Mutating a nanobody against a tetracycline repressor domain

The target, the C-terminal all-alpha domain of a Pseudonocardia oroxyli tetracycline repressor: MSLYRHVPHKDALVDLMLDDAIGAPPGLVGTSVPDGLATWTRANRAVLQAHPWTLPLVTGPRRMGPAECTWAETASALIVGSGATLPTALRILHLVNGYVRGAATPTADRAPAVADIEASGRDLPLLTRVLSRAPSDDGEDLFEFGLARVLDGVTAALRGDREGADEVRPR

The starting nanobody: QVQLQESGGGLVQAGGSLRLSCAASGNTSSIVVMGWYRQAPGKEREFVAGISGGRTRYADSVKGRFTISRDNAKNTVYLQMNSLKPEDTAVYYCAAAAAGTSYIYWGQGTQVTVSS

Predicted complex (target, then binder):
Amino acid sequence: MSLYRHVPHKDALVDLMLDDAIGAPPGLVGTSVPDGLATWTRANRAVLQAHPWTLPLVTGPRRMGPAECTWAETASALIVGSGATLPTALRILHLVNGYVRGAATPTADRAPAVADIEASGRDLPLLTRVLSRAPSDDGEDLFEFGLARVLDGVTAALRGDREGADEVRPR
Amino acid sequence: QVQLQESGGGLVQAGGSLRLSCAASGNTSSIVVMGWYRQAPGKEREFVAGISGGRTRYADSVKGRFTISRDNAKNTVYLQMNSLKPEDTAVYYCAAAAAGTSYIYWGQGTQVTVSS
């Protein structure tokens, strides 16, 4: 976006560090778009979780390095290879990148606990009910739930793209 | 919290060689990447070489002449500088970056002077 970028940085050492940590994407040849993007997203999340210091760098005002570009190209090749238009491929790429970066962020420290709500003195009954759960390991379930919803949306977007591409332009 | 100490600078004839060393001390467990920058008088500081894991990177002006290496057990990085030219005259700074930050730790610098 032309209005977005105004802080390029050329810290070559930081770029090298990030590039090394990000590494190479998985191969997606022969996969459907949903299956391939699932593989891509799980692998990308694993990289970000193994190197949590990368998150502010990949989400910050930096130009993408070679490894980041290769990851984006791999997903783009899958999406465009399915017949998607270039604008739709860009939208899907943006959607999937946003999901994985949010999902890889350590949000447990940022989410309010019920005790924090009670200490605040605010009346937040719905949030309290949502957060009041028996202890469980829901982190992977939450990730897979969200991934499935994102991929449902990708499938719908690809269907809409094909249908719109068949339509005749009016005047 | 991280200190970098360079050594090995000096005066050398064109065509000669020098080896720079940089030892990291302090809270070094989070250091991910180390490297070298240089600054000639009146010029901006420029990247020379870096090493992260097994991956290395060099500025075009030194590629083929300089070699970076790292001894992780000693938290020490080395710059072997061969075929030195008067253009290589500069203060050479050791640099390191730690996980969790884009902040760079800098050494105090060591002078390299290449006479013709």
């Amino acid at each position: 976006m032309s209005l977005y970028r105004h802080v390029p940085h050329k810290d070559a050492l930081v770029d090298l560090m990030l590039d090394d940590a990000i590494g190479a994407p998985p191969g997606l040849v022969g996969t459907s778009v949903p299956d391939g993007l699932a593989t891509w997203t799980r692998a990308n999340r694993a990289v970000l979780q193994a190197h949590p210091w990368t998150l502010p760098l990949v989400t910050g005002p930096r130009r993408m390095g070679p490894a980041e570009c290769t990851w984006a190209e791999t997903a783009s090749a899958l999406i465009v290879g399915s017949g998607a238009t270039l604008p739709t491929a860009l939208r899907i790429l943006h959607l999937v990148n946003g999901y994985v970066r949010g999902a890889a962020t350590p949000t447990a420290d940022r989410a309010p606990a019920v005790a924090d709500i009670e200490a605040s003195g605010r009346d937040l009954p719905l949030l309290t009910r949502v957060l009041s759960r028996a202890p469980s390991d829901d982190g992977e379930d939450l990730f897979e739930f969200g991934l499935a919803r994102v991929l449902d949306g990708v499938t719908a977007a690809l269907r809409g793209d094909r249908e719109g591409a068949d339509e005749v332009r009016p005047r | 919290q991280v200190q970098l100490q360079e050594s090995g600078g000096g005066l050398v004839q064109a065509g000669g060689s020098l080896r720079l060393s940089c030892a990291a001390s302090g809270n070094t467990s989070s250091i991910v990447v180390m490297g070298w920058y240089r600054q000639a008088p009146g010029k901006e500081r420029e990247f020379v070489a870096g090493i992260s894991g097994g991956r290395t990177r060099y500025a075009d002006s030194v590629k083929g002449r300089f070699t970076i290496s790292r001894d992780n057990a000693k938290n020490t990085v080395y710059l072997q500088m061969n075929s030195l030219k008067p253009e290589d005259t500069a203060v050479y700074y050791c640099a390191a970056a730690a996980a969790g930050t884009s902040y760079i730790y800098w050494g105090q610098g060591t002078q390299v002077t290449v006479s013709s």

The site centres on a target helix bearing hydrophobic Leu13, Val14, Leu16 and Met17 and acidic Asp19 and Asp20, with Trp53 and Leu57 nearby. All structures and binding effects here are computer predictions, not measurements. Numbering is sequential along each chain. Mutated residues are always the nanobody's, and the residues they touch are the target's.

1. Arg55 (CDR2) forms salt bridges with Asp19 and Asp20, while Ala98 (CDR3) grazes Met17. How would binding shift with Arg55 to Trp and Ala98 to Val? Prediction: it would likely weaken greatly. No reliable binding mode emerges, perhaps because tryptophan cannot pair with those charges.

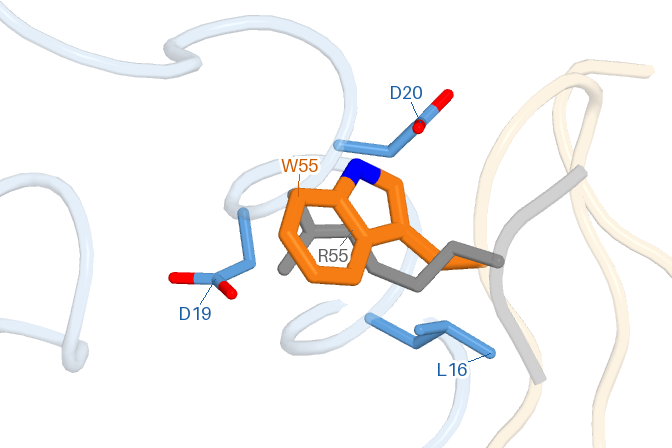
Arg55 to Trp, overlaid on the earlier pose near Leu16, Asp19 and Asp20, with the old side chain gray, the new orange and target residues blue. In every panel, a dashed line is a polar contact in that particular model; only those that persist from model to model count as bonds in the text.

2. Ile51 (CDR2) brushes Leu16. In CDR3, Ala99 rests against Trp53, and Ser102 skims Val14 and Leu57. Is combining Ile51 to Phe, Ala99 to His and Ser102 to Arg favourable or unfavourable? Prediction: strongly unfavourable. The nanobody's placement becomes uncertain. All three side chains grow, so crowding is plausible.

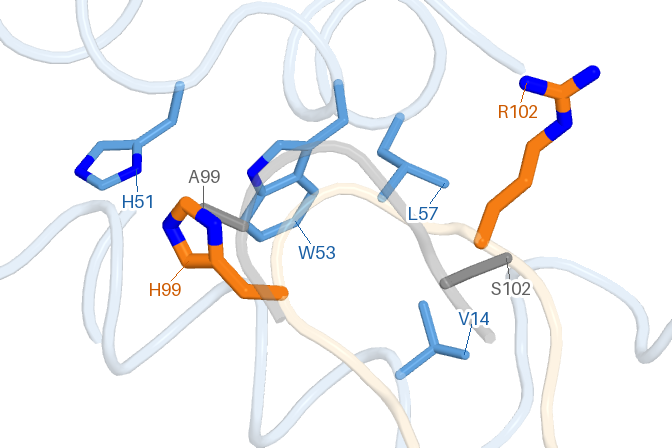
Ser102 to Arg and Ala99 to His near Val14, Trp53 and Leu57.

3. Val32 (CDR1) contacts Met17, Arg57 (CDR2) lies against Leu16 and pairs with Asp19, and Ser102 skims Val14 and Leu57. True or false: Val32 to Ile, Arg57 to Tyr and Ser102 to Tyr together loosen binding? Prediction: true, by a wide margin. Without a dependable modelled complex, the cause stays unclear.

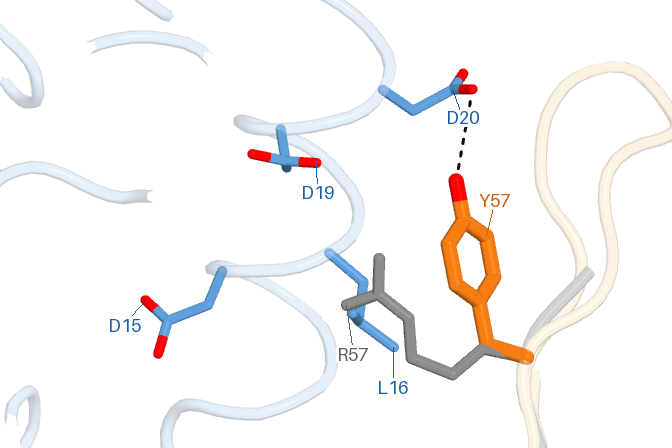
Arg57 to Tyr near Leu16, Asp19 and Asp20.

4. Gly35 (CDR1) grazes Leu13, Gly53 (CDR2) grazes Asp20, and Ile104 (CDR3) meets Asp11 and Val14. Do Gly35 to Thr, Gly53 to Ala and Ile104 to Phe make a poorer binder? Prediction: yes, far poorer. No convincing fit appears. The glycine positions may lack room for side chains.

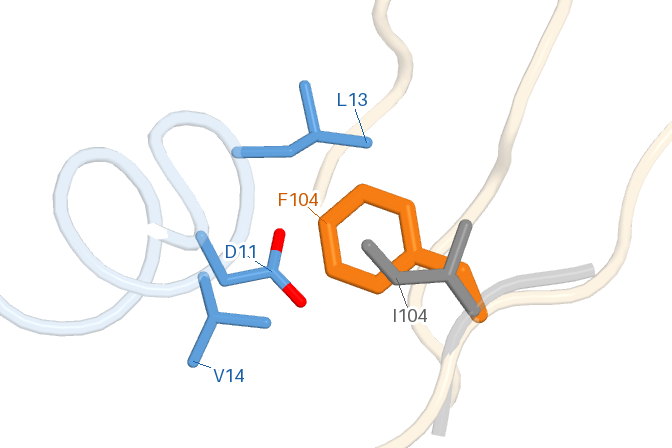
Ile104 to Phe, overlaid on the earlier pose near Asp11, Leu13 and Val14.

5. Ser52 (CDR2) touches Leu16 and hydrogen-bonds to Asp20, Arg57 pairs with Asp19, and Gly100 (CDR3) brushes Trp53. Do Ser52 to Asp, Arg57 to Gln and Gly100 to Asp improve recognition? Prediction: no, it worsens sharply. The complex is poorly defined, possibly because the acidic target patch repels added negative charge.

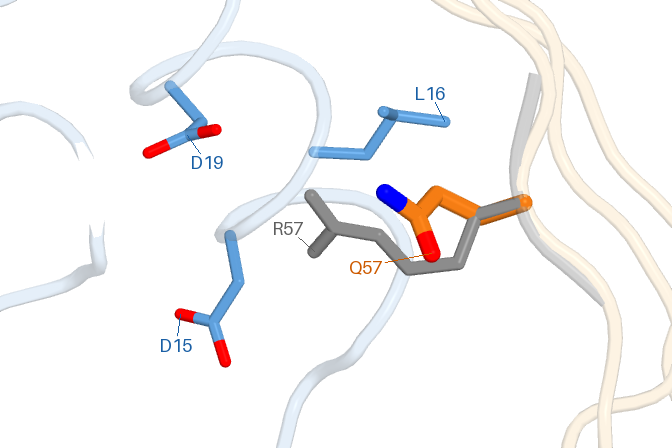
Arg57 to Gln, overlaid on the earlier pose near Asp15, Leu16 and Asp19.

6. Val33 (CDR1) nestles among Leu13, Leu16 and Met17. Ala97 (CDR3) also meets Met17, and Ser102 skims Val14 and Leu57. How would binding shift with Val33 to Glu, Ala97 to Ile and Ser102 to Val? Prediction: it would probably weaken greatly. No trustworthy arrangement results. Burying glutamate among hydrophobic residues is a likely cost.

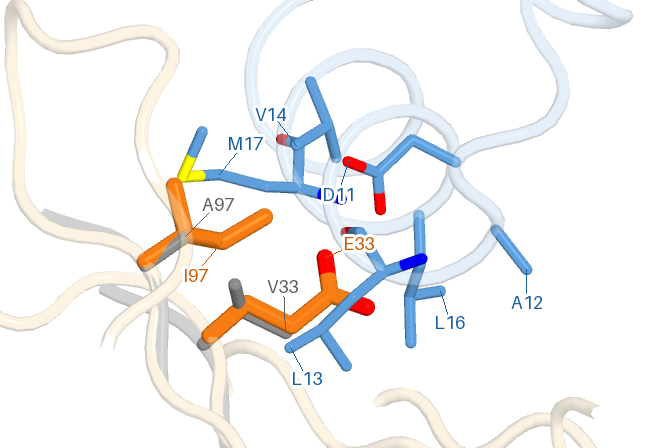
Val33 to Glu and Ala97 to Ile, overlaid on the earlier pose near Leu13, Leu16 and Met17.

7. Met34 and Gly35 (CDR1) lightly touch Leu13, as Ser102 does Val14 and Leu57. Are Met34 to Phe, Gly35 to Glu and Ser102 to Ile favourable together? Prediction: no, strongly unfavourable. The docking is uncertain, and a charge beside Leu13 may contribute.

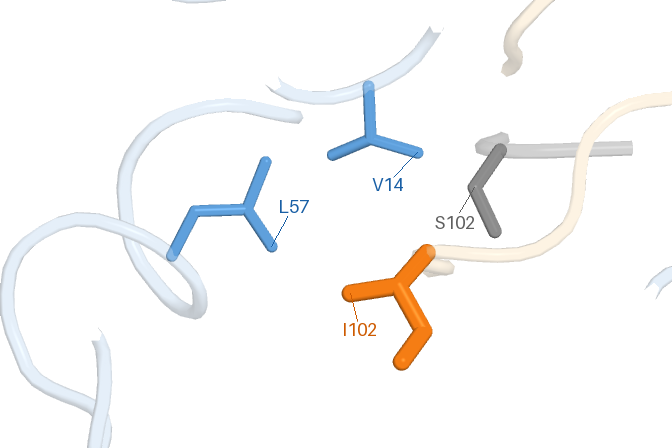
Ser102 to Ile near Val14 and Leu57.

8. Ser52 and Arg57 both touch Leu16, and bond to Asp20 and Asp19 respectively. True or false: the mutant with Ser52 to Tyr and Arg57 to His binds less tightly? Prediction: true, much less tightly. It finds no clear position, perhaps because tyrosine is too bulky this close to the helix.

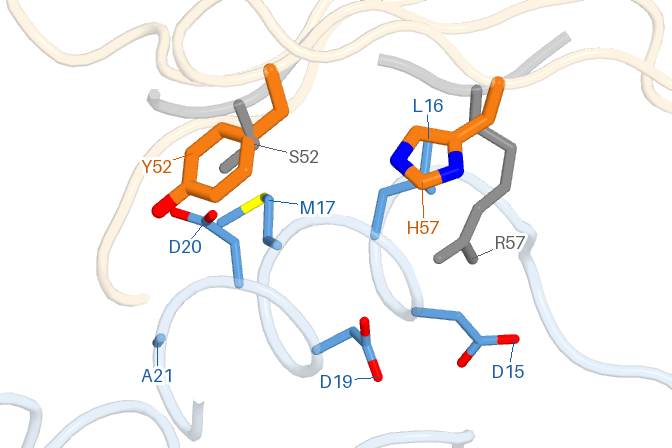
Ser52 to Tyr and Arg57 to His near Leu16, Asp19 and Asp20.

9. Gly50 (CDR2) grazes Leu13 and Leu16, Ser52 hydrogen-bonds to Asp20, and Ala95 (CDR3) brushes Leu13. Do Gly50 to Asp, Ser52 to Thr and Ala95 to Tyr make a poorer binder? Prediction: yes, much poorer. No credible complex forms. The larger side chains may obstruct the helix's approach.

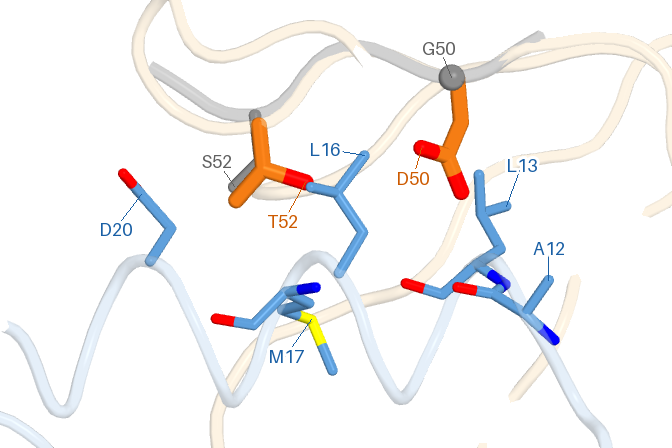
Ser52 to Thr and Gly50 to Asp, overlaid on the earlier pose near Leu13, Leu16 and Asp20.

10. Val32 contacts Met17, while Ser52 touches Leu16 and hydrogen-bonds to Asp20. Do Val32 to Gly and Ser52 to Ala improve recognition? Prediction: yes, it improves. Gly32 only grazes Met17, and Ala52 still meets Leu16 and Asp20 without the hydrogen bond. Smaller residues may let the helix settle better, though neither mutation is tested alone. This mutant becomes the best design so far.

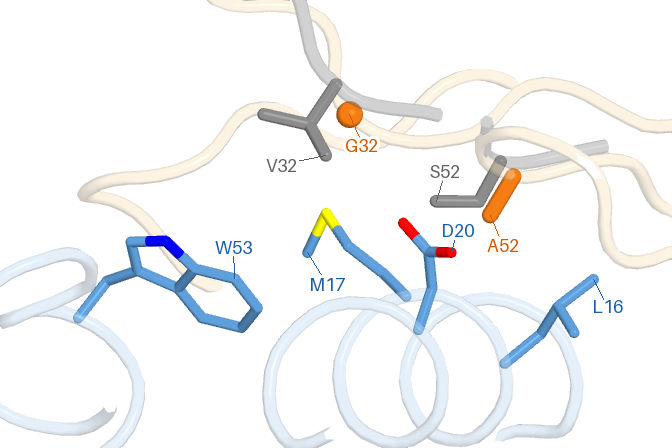
Ser52 to Ala and Val32 to Gly near Leu16, Met17 and Asp20.

11. Gly54 (CDR2) brushes Asp20, Ala97 meets Met17, and Ser102 now rests against Pro8. How would binding shift with Gly54 to Ser, Ala97 to Val and Ser102 to Gln? Prediction: it would probably strengthen. Ser54 still brushes Asp20, Val97 reaches both Leu13 and Met17, and Gln102 meets Val14. The nanobody's Tyr37 trades hydrogen bonds to Asp11 and the Leu13 backbone for one to the His9 backbone, and its Phe47 gains contact with Leu13. Fuller hydrophobic packing may explain the gain. All three mutations carry forward.

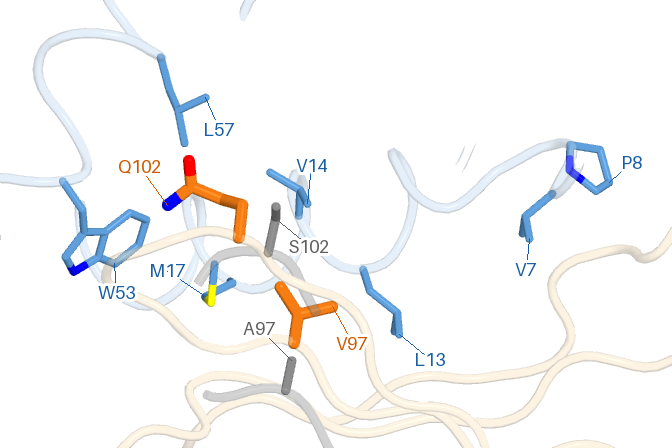
Ser102 to Gln and Ala97 to Val near Pro8, Leu13, Val14 and Met17.

12. Gly50 grazes Leu13 and Leu16, while Arg55 now pairs with Asp19 and leans on Asp20. Is combining Gly50 to His with Arg55 to Lys favourable or unfavourable? Prediction: strongly unfavourable against the best design so far. The placement becomes unreliable. Lysine keeps the charge, so histidine's bulk or the loss of arginine's shape may be responsible.

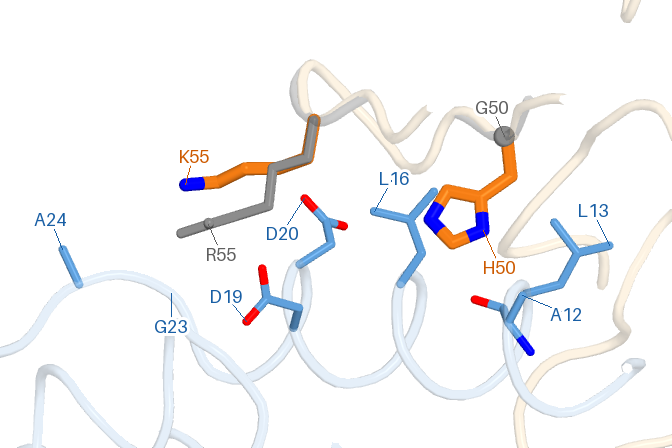
Arg55 to Lys and Gly50 to His, overlaid on the earlier pose near Leu13, Leu16, Asp19 and Asp20.

13. Arg57 touches Leu16 and pairs with Asp19, Gln102 meets Val14, and Ile104 now lies against Tyr4 and Lys10. True or false: Arg57 to Gln, Gln102 to Leu and Ile104 to Gln together loosen binding? Prediction: false; binding is roughly equal. Gln57 keeps Leu16 but loses the salt bridge, Gln104 only skims Lys10 and Leu13, and the nanobody's Tyr37 releases His9. Leu102 reaches Trp53 and Leu57, and Val97 gains Val14, perhaps compensating. These mutations are not kept.

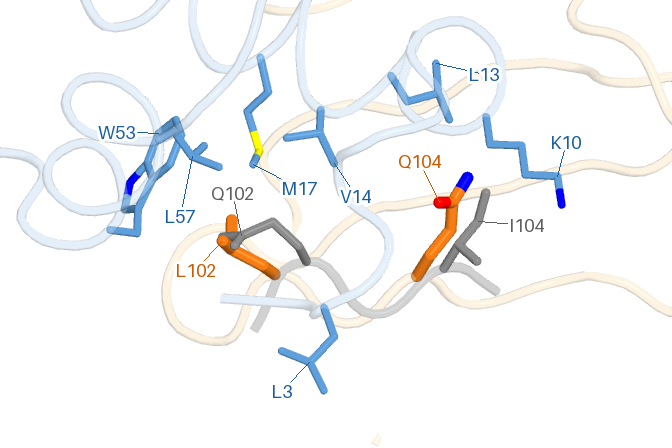
Gln102 to Leu and Ile104 to Gln near Lys10, Val14, Trp53 and Leu57.

14. Met34 grazes Leu13, Ala52 meets Leu16 and Asp20, and Ile104 contacts Tyr4 and Lys10. Do Met34 to Asp, Ala52 to Met and Ile104 to Met make a poorer binder? Prediction: yes, far poorer. Asp34 still grazes Leu13 and Met52 adds Met17, but Met104 only brushes Leu13. The nanobody's Arg57 loses its salt bridge and its Ala99 leaves Trp53. Bulk at 52 may displace the helix, and aspartate may disturb the nanobody's core, where position 34 usually points.

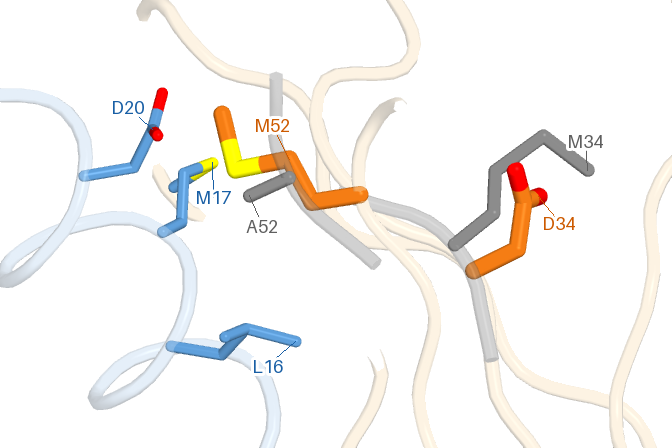
Ala52 to Met and Met34 to Asp near Leu16, Met17 and Asp20.

15. Met34 again grazes Leu13, and Ala52 meets Leu16 and Asp20. Do Met34 to Val and Ala52 to Ile improve recognition? Prediction: no, it worsens. Val34 still grazes Leu13, and Ile52 adds Met17. The nanobody's Arg55 shifts toward Leu16 and gains a salt bridge with Asp20, but its Ala99 loses Trp53. Extra bulk at 52 may again cost contact elsewhere.

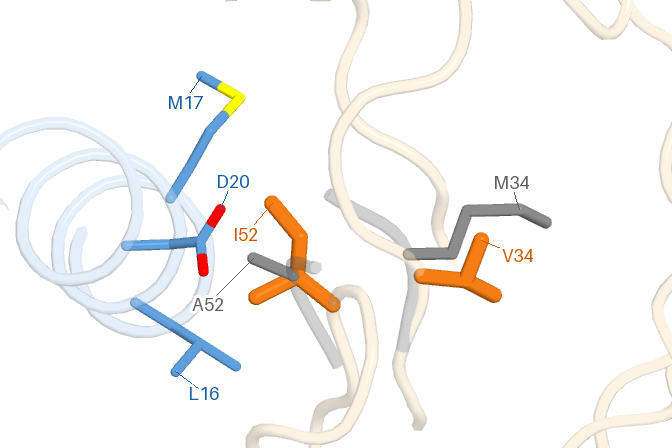
Ala52 to Ile and Met34 to Val near Leu16, Met17 and Asp20.

The best design overall is mutant 11, carrying Val32 to Gly, Ser52 to Ala, Gly54 to Ser, Ala97 to Val and Ser102 to Gln. It is predicted to bind far better than the start, with moderate confidence in its interface.

Its sequence: QVQLQESGGGLVQAGGSLRLSCAASGNTSSIGVMGWYRQAPGKEREFVAGIAGSRTRYADSVKGRFTISRDNAKNTVYLQMNSLKPEDTAVYYCAAVAAGTQYIYWGQGTQVTVSS

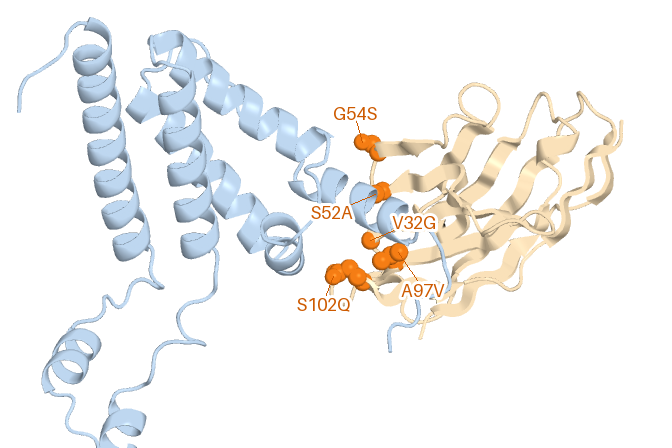
The final complex, with the target pale blue, the nanobody pale orange and side chains that differ from the start as orange spheres.

The predictions favor compact hydrophobic residues against the target's Leu13, Leu16 and Met17, supplied by the nanobody's Val33, Ala52 and Val97, with Ala99 against the target's Trp53. The nanobody's aromatic framework residues Tyr37, Phe47 and Trp106 cover the target's Val7, His9, Ala12 and Leu13. Binder Arg55 and Arg57 complement target Asp19, although Arg57 appears replaceable alongside other changes. Position 102 accommodates glutamine or leucine, and Ile104 meets the target's Tyr4 and Lys10.

The predictions argue against anything larger than serine at binder position 52, side chains at Gly35 or Gly50, acidic residues facing the helix, and replacing Arg55 or Met34. Every mutant combines mutations, so each preference remains an inference.